Q: The target is an archaeal AbrB family transcriptional regulator: MRISEIARIDSRGRILIPSSVRSTLGLREEAYVMLIADLESREIRLIPFADPEAQLYELRILMNDIPGALAKAATKLAEIGVDLLSTQSRTIYRGRLAEWYAVVDLSKCKVKAEALEAKLTGEGVARKVEVKKLTP

The starting design is an 84-residue minibinder: QEYVDILQAIAKKRPGGKITVYLTVYNADTGEAVYSAEADLPKDSSLDELDEALDRLLAKAPRIDSPLQRASAKALVENFMRNR

Co-folded model of the target and the binder:
């Protein structure tokens, strides 16, 4: 089933997603969407990024750039109910230090966001963890 | 300056139980996307099937030679499969 609407881009580059479309897709105020631009087809897709009731946080995790470090962290996050929605990783210093960034949903997490840093560092999973609520 | 690329991975559940994985490689210095790929996976894919899919998705990616970056994308999909 398709809904089609005509919308206007304003002078600041903004577009209103019509309320009927937002309601049908479950897109509430403050909701996140993934925007995908395809230059060959000249189309833009907006895809709902998370459940409307998600509790979205950013995790920035500093870890050893060694075999198994990331897998160990990911296993621990899964055990305590952290849902990964997106990840970014980069090696800061090859073989020694890496940074793992993730957008997560903590709505089913067994620990409070405030306790995540201590839990992950205390179990030797990460050297440093920053936890921040996701803000656009 | 010892690294030039960042691998981003996003997973999303699709109708019919498929998982779509979106991969984007960014130049760390400029922030520009330099490569992207996407693929659909059954939610009940084996770990070997996931590994093969990631290999195919990353085959043409520039300068993604760190096991950590590949492991990050794998962990995202595994987490998504386990918690969905």
């Amino acid at each position: 089933m398709r809904i089609s609407e005509i919308a206007r881009i304003d002078s600041r580059g903004r577009i209103l997603i019509p309320s009927s479309v937002r309601s049908t897709l479950g897109l509430r105020e403050e909701a996140y969407v993934m925007l995908i631009a395809d230059l060959e087809s000249r189309e833009i897709r907006l895809i709902p990024f998370a459940d409307p009731e998600a509790q979205l946080y950013e995790l920035r995790i500093l870890m050893n750039d060694i075999p198994g470090a990331l897998a160990k962290a990911a296993t621990k996050l899964a055990e305590i109910g952290v849902d990964l929605l997106s990840t970014q990783s980069r090696t800061i210093y090859r073989g020694r230090l890496a940074e793992w960034y993730a957008v997560v949903d903590l709505s089913k997490c067994k620990v409070k966001a405030e306790a995540l840093e201590a839990k992950l560092t205390g179990e030797g999973v990460a050297r440093k963890v920053e936890v921040k609520k996701l803000t656009p | 300056q010892e690294y030039v690329d960042i691998l981003q991975a996003i997973a999303k559940k699709r109708p019919g139980g498929k998982i779509t994985v979106y991969l984007t490689v960014y130049n760390a210095d400029t922030g520009e996307a330099v490569y992207s790929a996407e693929a659909d996976l059954p939610k009940d894919s084996s770990l070997d099937e996931l590994d093969e899919a990631l290999d195919r998705l990353l085959a043409k990616a520039p300068r993604i030679d760190s096991p950590l970056q590949r492991a990050s994308a794998k962990a995202l999909v595994e987490n998504f499969m386990r918690n969905r």

How does it sit?

A: Its first strand pairs with the target strand carrying T87 and S89, while its second helix lies against target L70, L84 and W100. Every structure and outcome here is computed, with nothing measured. Residues belong to the binder unless marked as the target's.

Q: I6, in the first strand, rests against target Q88 and R90. Does I6T tend to improve or spoil binding?

A: It improves predicted binding and becomes the parent, the design to build on. T6 touches only target Q88, and L7 loses its backbone hydrogen bond to target S89. The contacts don't explain the gain.

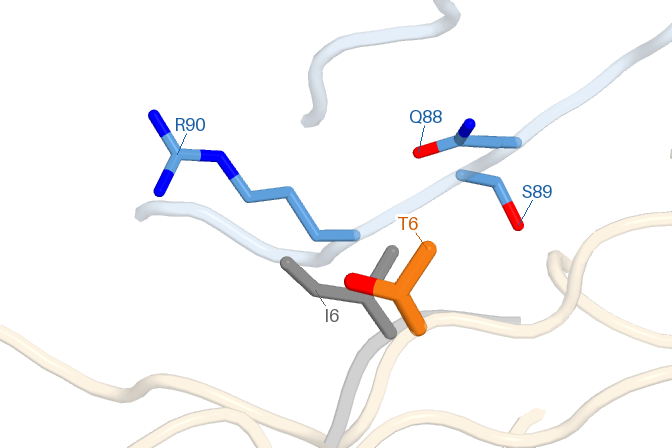
I6T near target Q88, S89 and R90, with the old side chain gray, the new one orange and target residues blue. These views use one predicted model apiece and draw its polar contacts as dashes; some don't hold up in repeat predictions, and the text doesn't count them.

Q: P67, in the second helix, touches the target's own P67. Which binds more tightly, P67E or the parent?

A: The parent, by prediction. E67 finds no stable partner, though L68 regains target A98. The small nonpolar contact between proline rings probably matters.

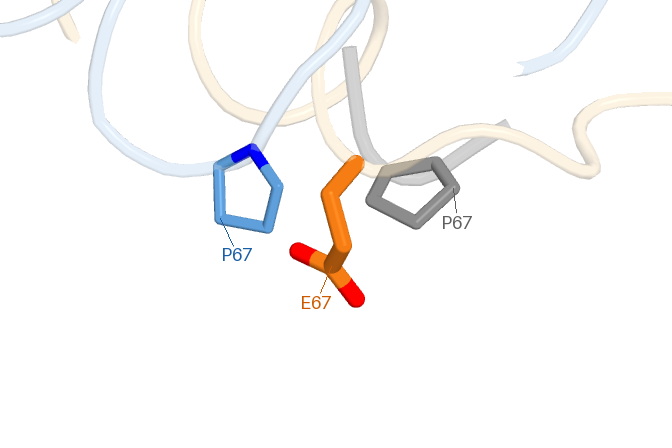
P67E beside target P67.

Q: In the first strand, A11 grazes target L85, while K12 touches target I47 and hydrogen-bonds to the backbone of target P48. Helix residue L68 meets target L70. Does A11L/K12I/L68I favor complex formation?

A: It is predicted to, and this candidate becomes the parent. L11 pairs its backbone with target L85, I12 touches target M34 and I47, and I68 nestles against target M63, L70 and A98. L7 again pairs with target S89. Longer strand pairing and fuller nonpolar packing may both help, but no single substitution can take the credit.

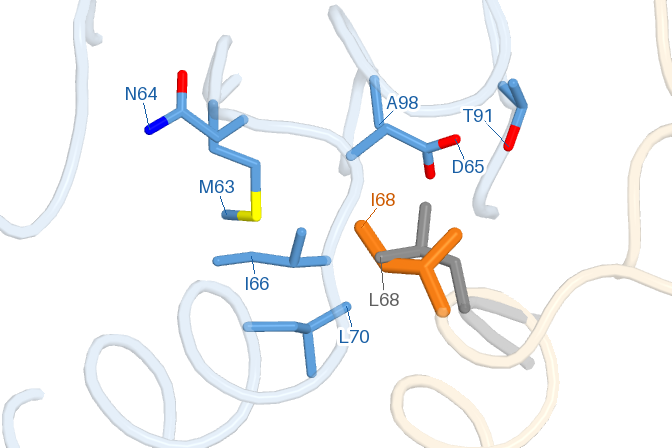
L68I among target M63, L70 and A98.

Q: D48, in the first helix, has no lasting contact with the target. Is D48E an improvement?

A: No, it is predicted to be on par, so the parent stays. E48 keeps the charge and likewise engages nothing on the target.

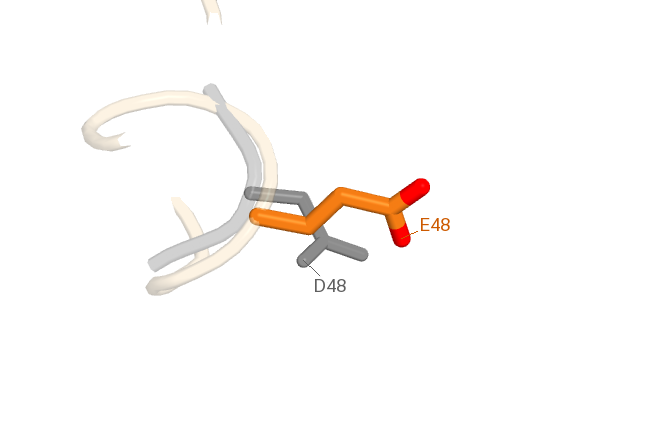
D48E, with no target residue near enough to draw.

Q: M81, in the second helix, also lacks a stable target partner. Does M81V help or spoil binding?

A: It helps in the prediction and joins the parent. V81 has no partner either, but near the N-terminus E2 gains a backbone hydrogen bond with target I92, and Y3 leans on that residue. Any effect is presumably indirect.

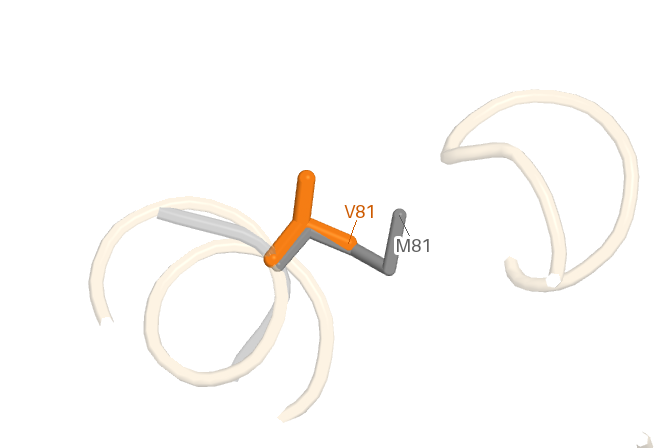
M81V, with no target residue near enough to draw.

Q: Y22, in the second strand, touches target I36. Which holds tighter, Y22F or the parent?

A: Neither; their predictions look equivalent, and Y22 stays. F22 touches target I36 and I47, while E2 loses its backbone bond. The hydroxyl appears dispensable.

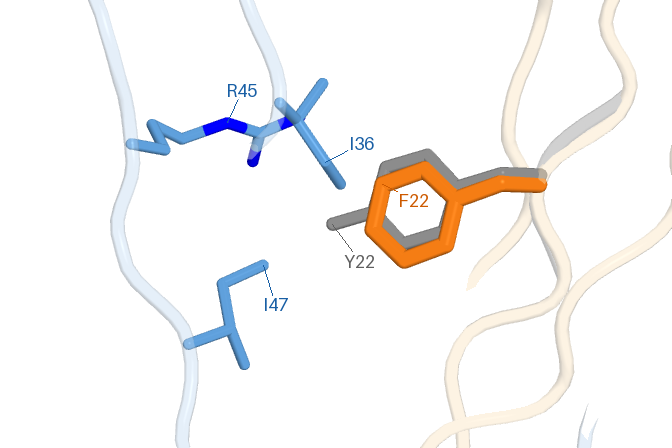
Y22F near target I36, R45 and I47.

Q: First-strand I10 lies against target M34 and S86. Is the complex favored or disfavored by I10T?

A: Neither, as modelled, so the parent stands. T10 keeps those contacts, reaches target F49 and hydrogen-bonds to target S86, as Q8 and A9 now do. E2, Y3 and V4 lose contacts with target T91 or I92, perhaps offsetting the gains.

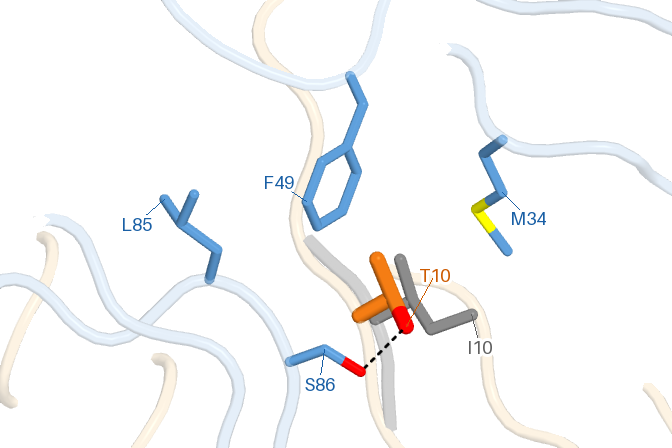
I10T near target M34, F49 and S86.

Q: T6 touches target Q88, I10 meets target M34 and S86, and third-strand Y35 has no regular target contact. Is T6I/I10T/Y35F an improvement?

A: No, it is computed to be level and is not kept. I6 still touches target Q88, T10 again bonds to target S86, and F35 stays unengaged. N-terminal contacts slip again, suggesting a similar trade.

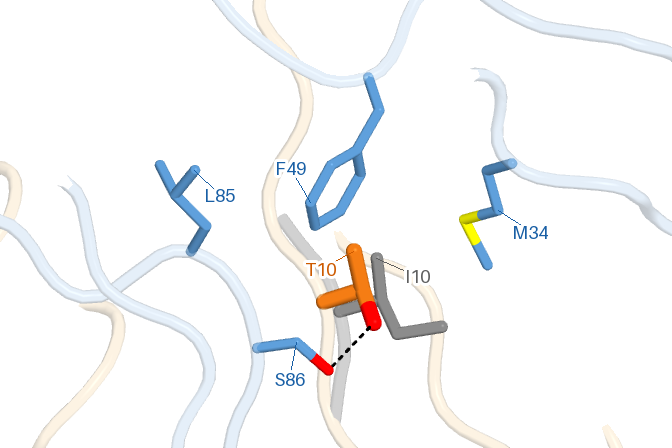
I10T within the combined candidate, near target M34, F49 and S86.

Q: R82, in the second helix, rests on target A78. Does R82A tend to improve or spoil binding?

A: It seems to do neither in the prediction, and R82 stays. A82 only brushes target A78, so that contact probably contributes little.

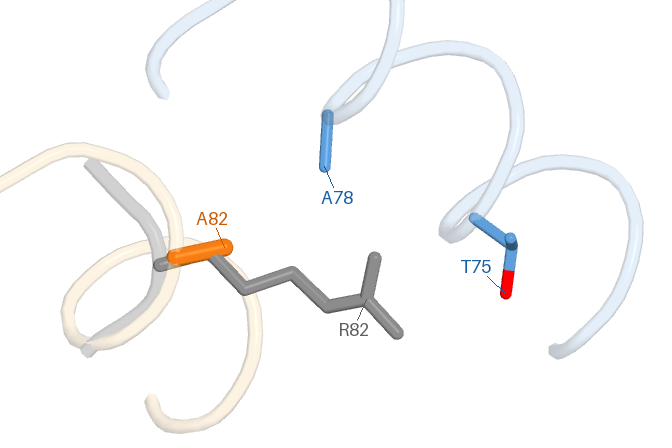
R82A near target T75 and A78.

Q: First-strand Q8 touches and hydrogen-bonds to target Q88. Which binds more tightly, Q8M or the parent?

A: The parent is expected to. M8 keeps the contact without the hydrogen bond, and T6 loses touch with target Q88. That amide seems to prefer a polar partner here.

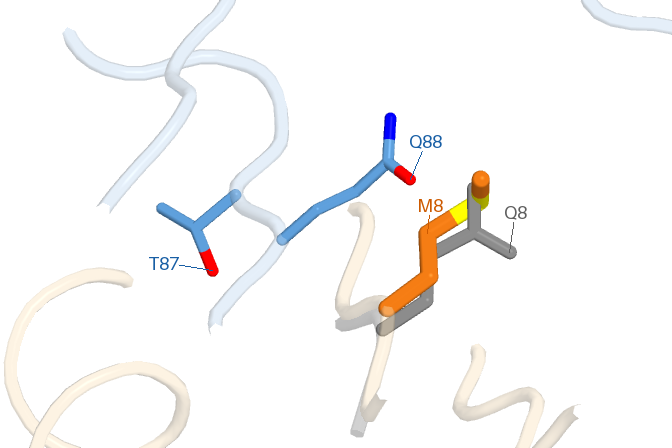
Q8M beside target T87 and Q88.

Q: L7 pairs with target S89, loop residue S66 hydrogen-bonds to target T91, and helix residue L76 covers target L84, L85 and T87. Is complex formation favored by L7M/S66D/L76K?

A: It is predicted to be strongly disfavored. M7 and L11 lose their strand pairing, and S72 its bond to target T87. D66 still bonds to target T91 but sits near the negative target D65. K76 touches target L84 and L85, bonding to the former's backbone. Repulsion and a charge on a nonpolar patch are plausible causes, though they cannot be separated.

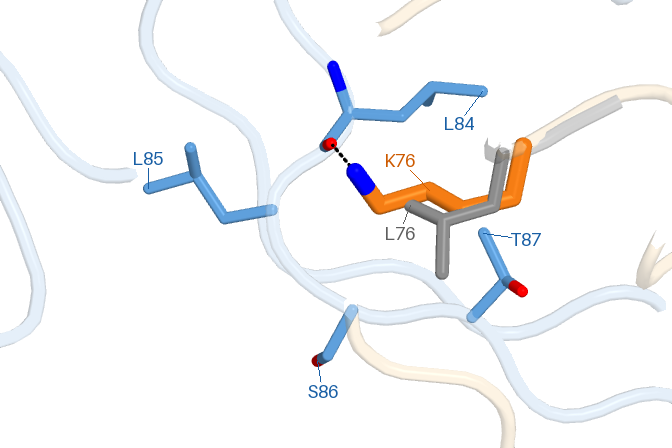
L76K against target L84, L85 and T87.

Q: Loop residues V4 and S66 both contact target T91, and L76 covers the patch around target L84. Is V4A/S66Q/L76G an improvement?

A: No, it is a large predicted step backward. Q66 still bonds to target T91, but A4 and G76 hardly reach the target. L7 loses its pairing, and N83 its bond to target D83. Glycine removes packing and tends to loosen helices, making it a suspect, though the other substitutions may contribute.

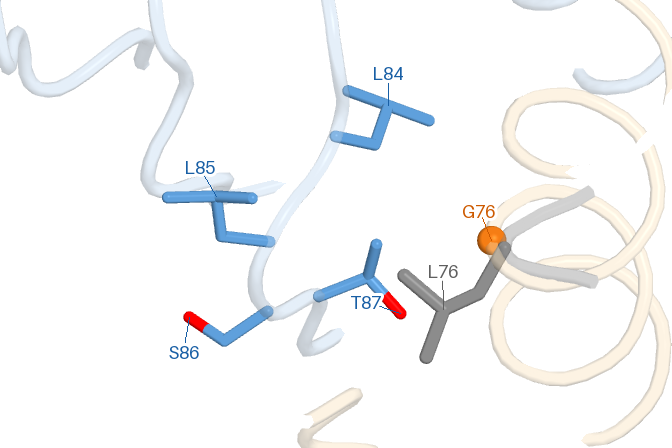
L76G against target L84, L85 and T87.

Q: N79, in the second helix, hydrogen-bonds to the backbone of target V82 and L84 and touches target D83. Does N79S improve or spoil binding?

A: It spoils predicted binding. S79 holds only target L84, and N83 also loses its bond to target V82. Serine is probably too short to bridge the backbone as asparagine's amide does.

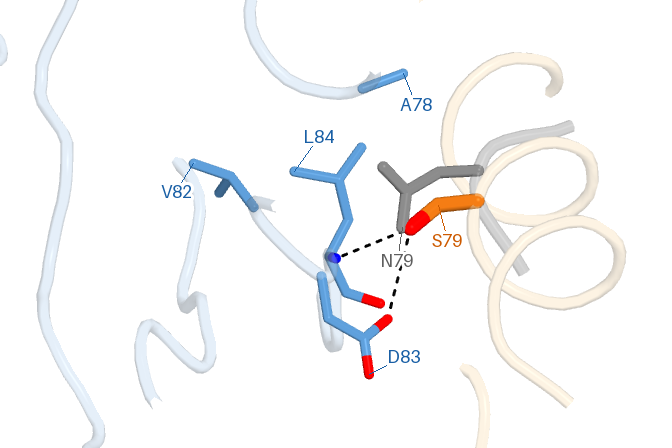
N79S near target V82, D83 and L84.

Q: T6 touches target Q88, Y22 touches target I36, and third-strand E38 forms a salt bridge with target R45. Which binds more tightly, T6Q/Y22L/E38W or the parent?

A: The parent, as modelled. Q6 bonds to target Q88 and touches target R90, but L22 and W38 make no lasting contact, and I12 leaves target M34. Losing the ring contact and salt bridge together may outweigh the new bond.

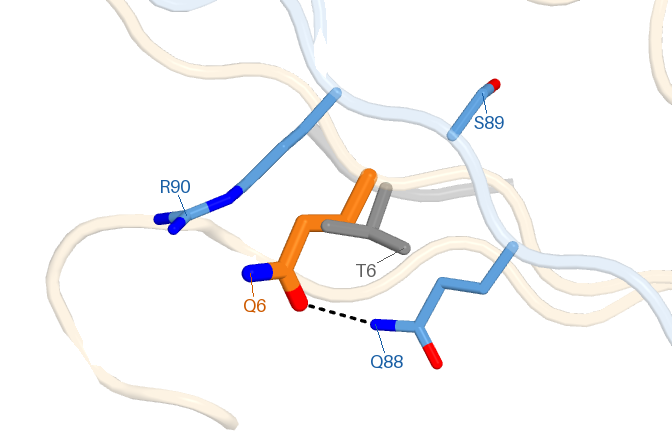
T6Q near target Q88, S89 and R90.

Q: I10 meets target M34 and S86, L76 covers the target L84 patch, and N79 grips the adjacent target backbone. Does I10E/L76S/N79P favor or disfavor the complex?

A: The prediction strongly disfavors it, and the binder's placement is too uncertain to read contacts. Charge beside a nonpolar surface, lost leucine packing and proline within a helix could each do harm.

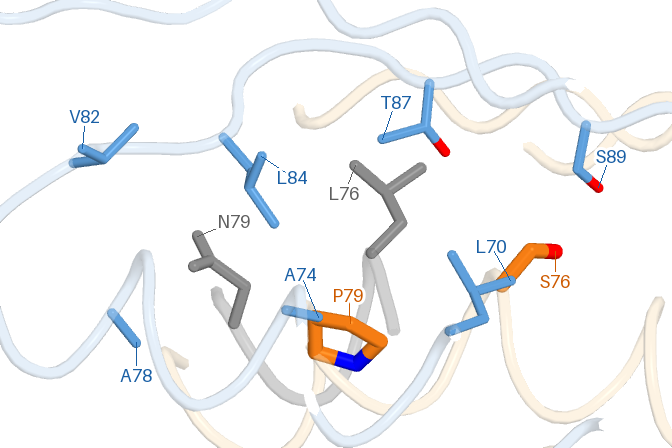
N79P and L76S near target V82, L84 and T87.

Q: L11 pairs its backbone with target L85. Is L11Y an improvement on the parent?

A: No, it is predicted to be far worse. Y11 touches target L85 without the backbone bond. Although L76 gains target S86, N83 loses its bond to target D83 and Y3 leaves target I92. The bulky ring may push the strands apart.

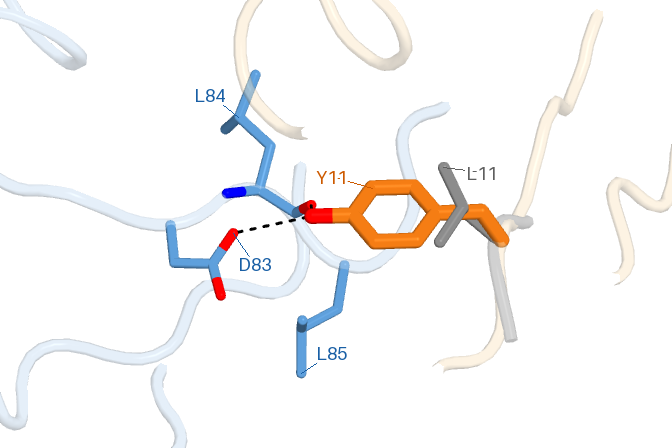
L11Y near target D83, L84 and L85.

Q: Y22 rests on target I36. Does Y22E tend to help or spoil binding?

A: It is expected to spoil it. E22 forms a salt bridge with target R45, but E38 loses its own, while I12 leaves target M34 and Y3 leaves target I92. The bridge seems merely to change hands, at the cost of packing.

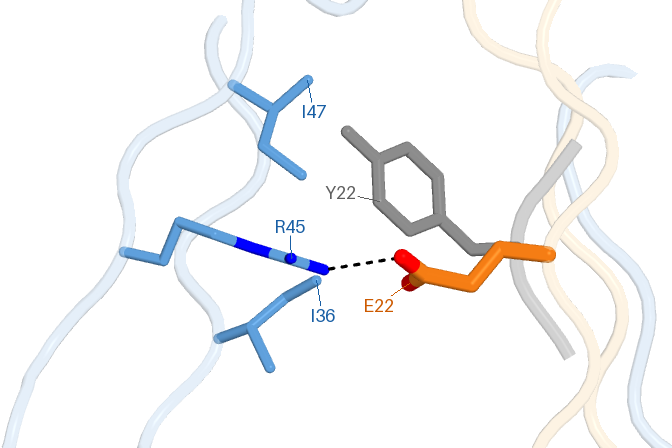
Y22E near target I36, R45 and I47.

Q: Which design comes out best overall?

A: The one carrying I6T/A11L/K12I/L68I/M81V. It is predicted to bind far better than the start, with a confidently modelled interface: QEYVDTLQAILIKRPGGKITVYLTVYNADTGEAVYSAEADLPKDSSLDELDEALDRLLAKAPRIDSPIQRASAKALVENFVRNR

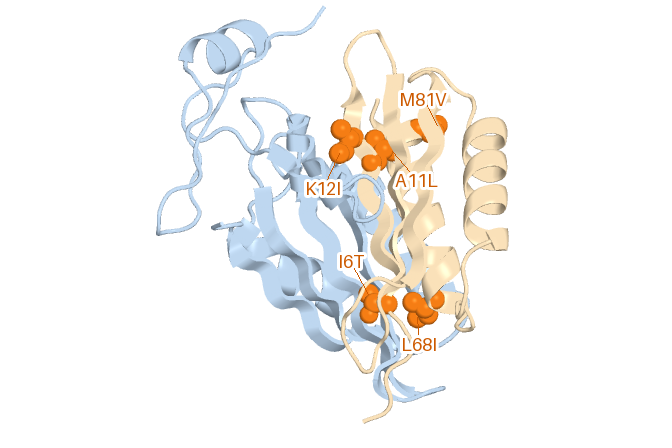
The final complex, with the target pale blue, the binder pale orange and side chains that differ from the start as orange spheres.

Q: What does this target want from a binder?

A: The predictions favor a strand whose positions 7, 9 and 11 pair with target S89, T87 and L85. They favor leucine at 11 and isoleucine at 12 and 68, as a set, with the isoleucines meeting nonpolar patches around target M34 and L70. Leucine at 76 also looks important, though it only changes alongside other positions. T6 and V81 are preferred for less clear reasons.

Around that core, they favor hydrogen-bonding amides at 8 and 79, an aromatic ring at 22, proline at 67 and probably an acid at 38 facing target R45. Position 10 accepts isoleucine or threonine, and 48 and 82 tolerate the substitutions tried. They argue against a bulky ring at 11 and glutamate at 22 or 67 and, less directly, against an acid near target D65, a small or charged residue at 76, and proline at 79.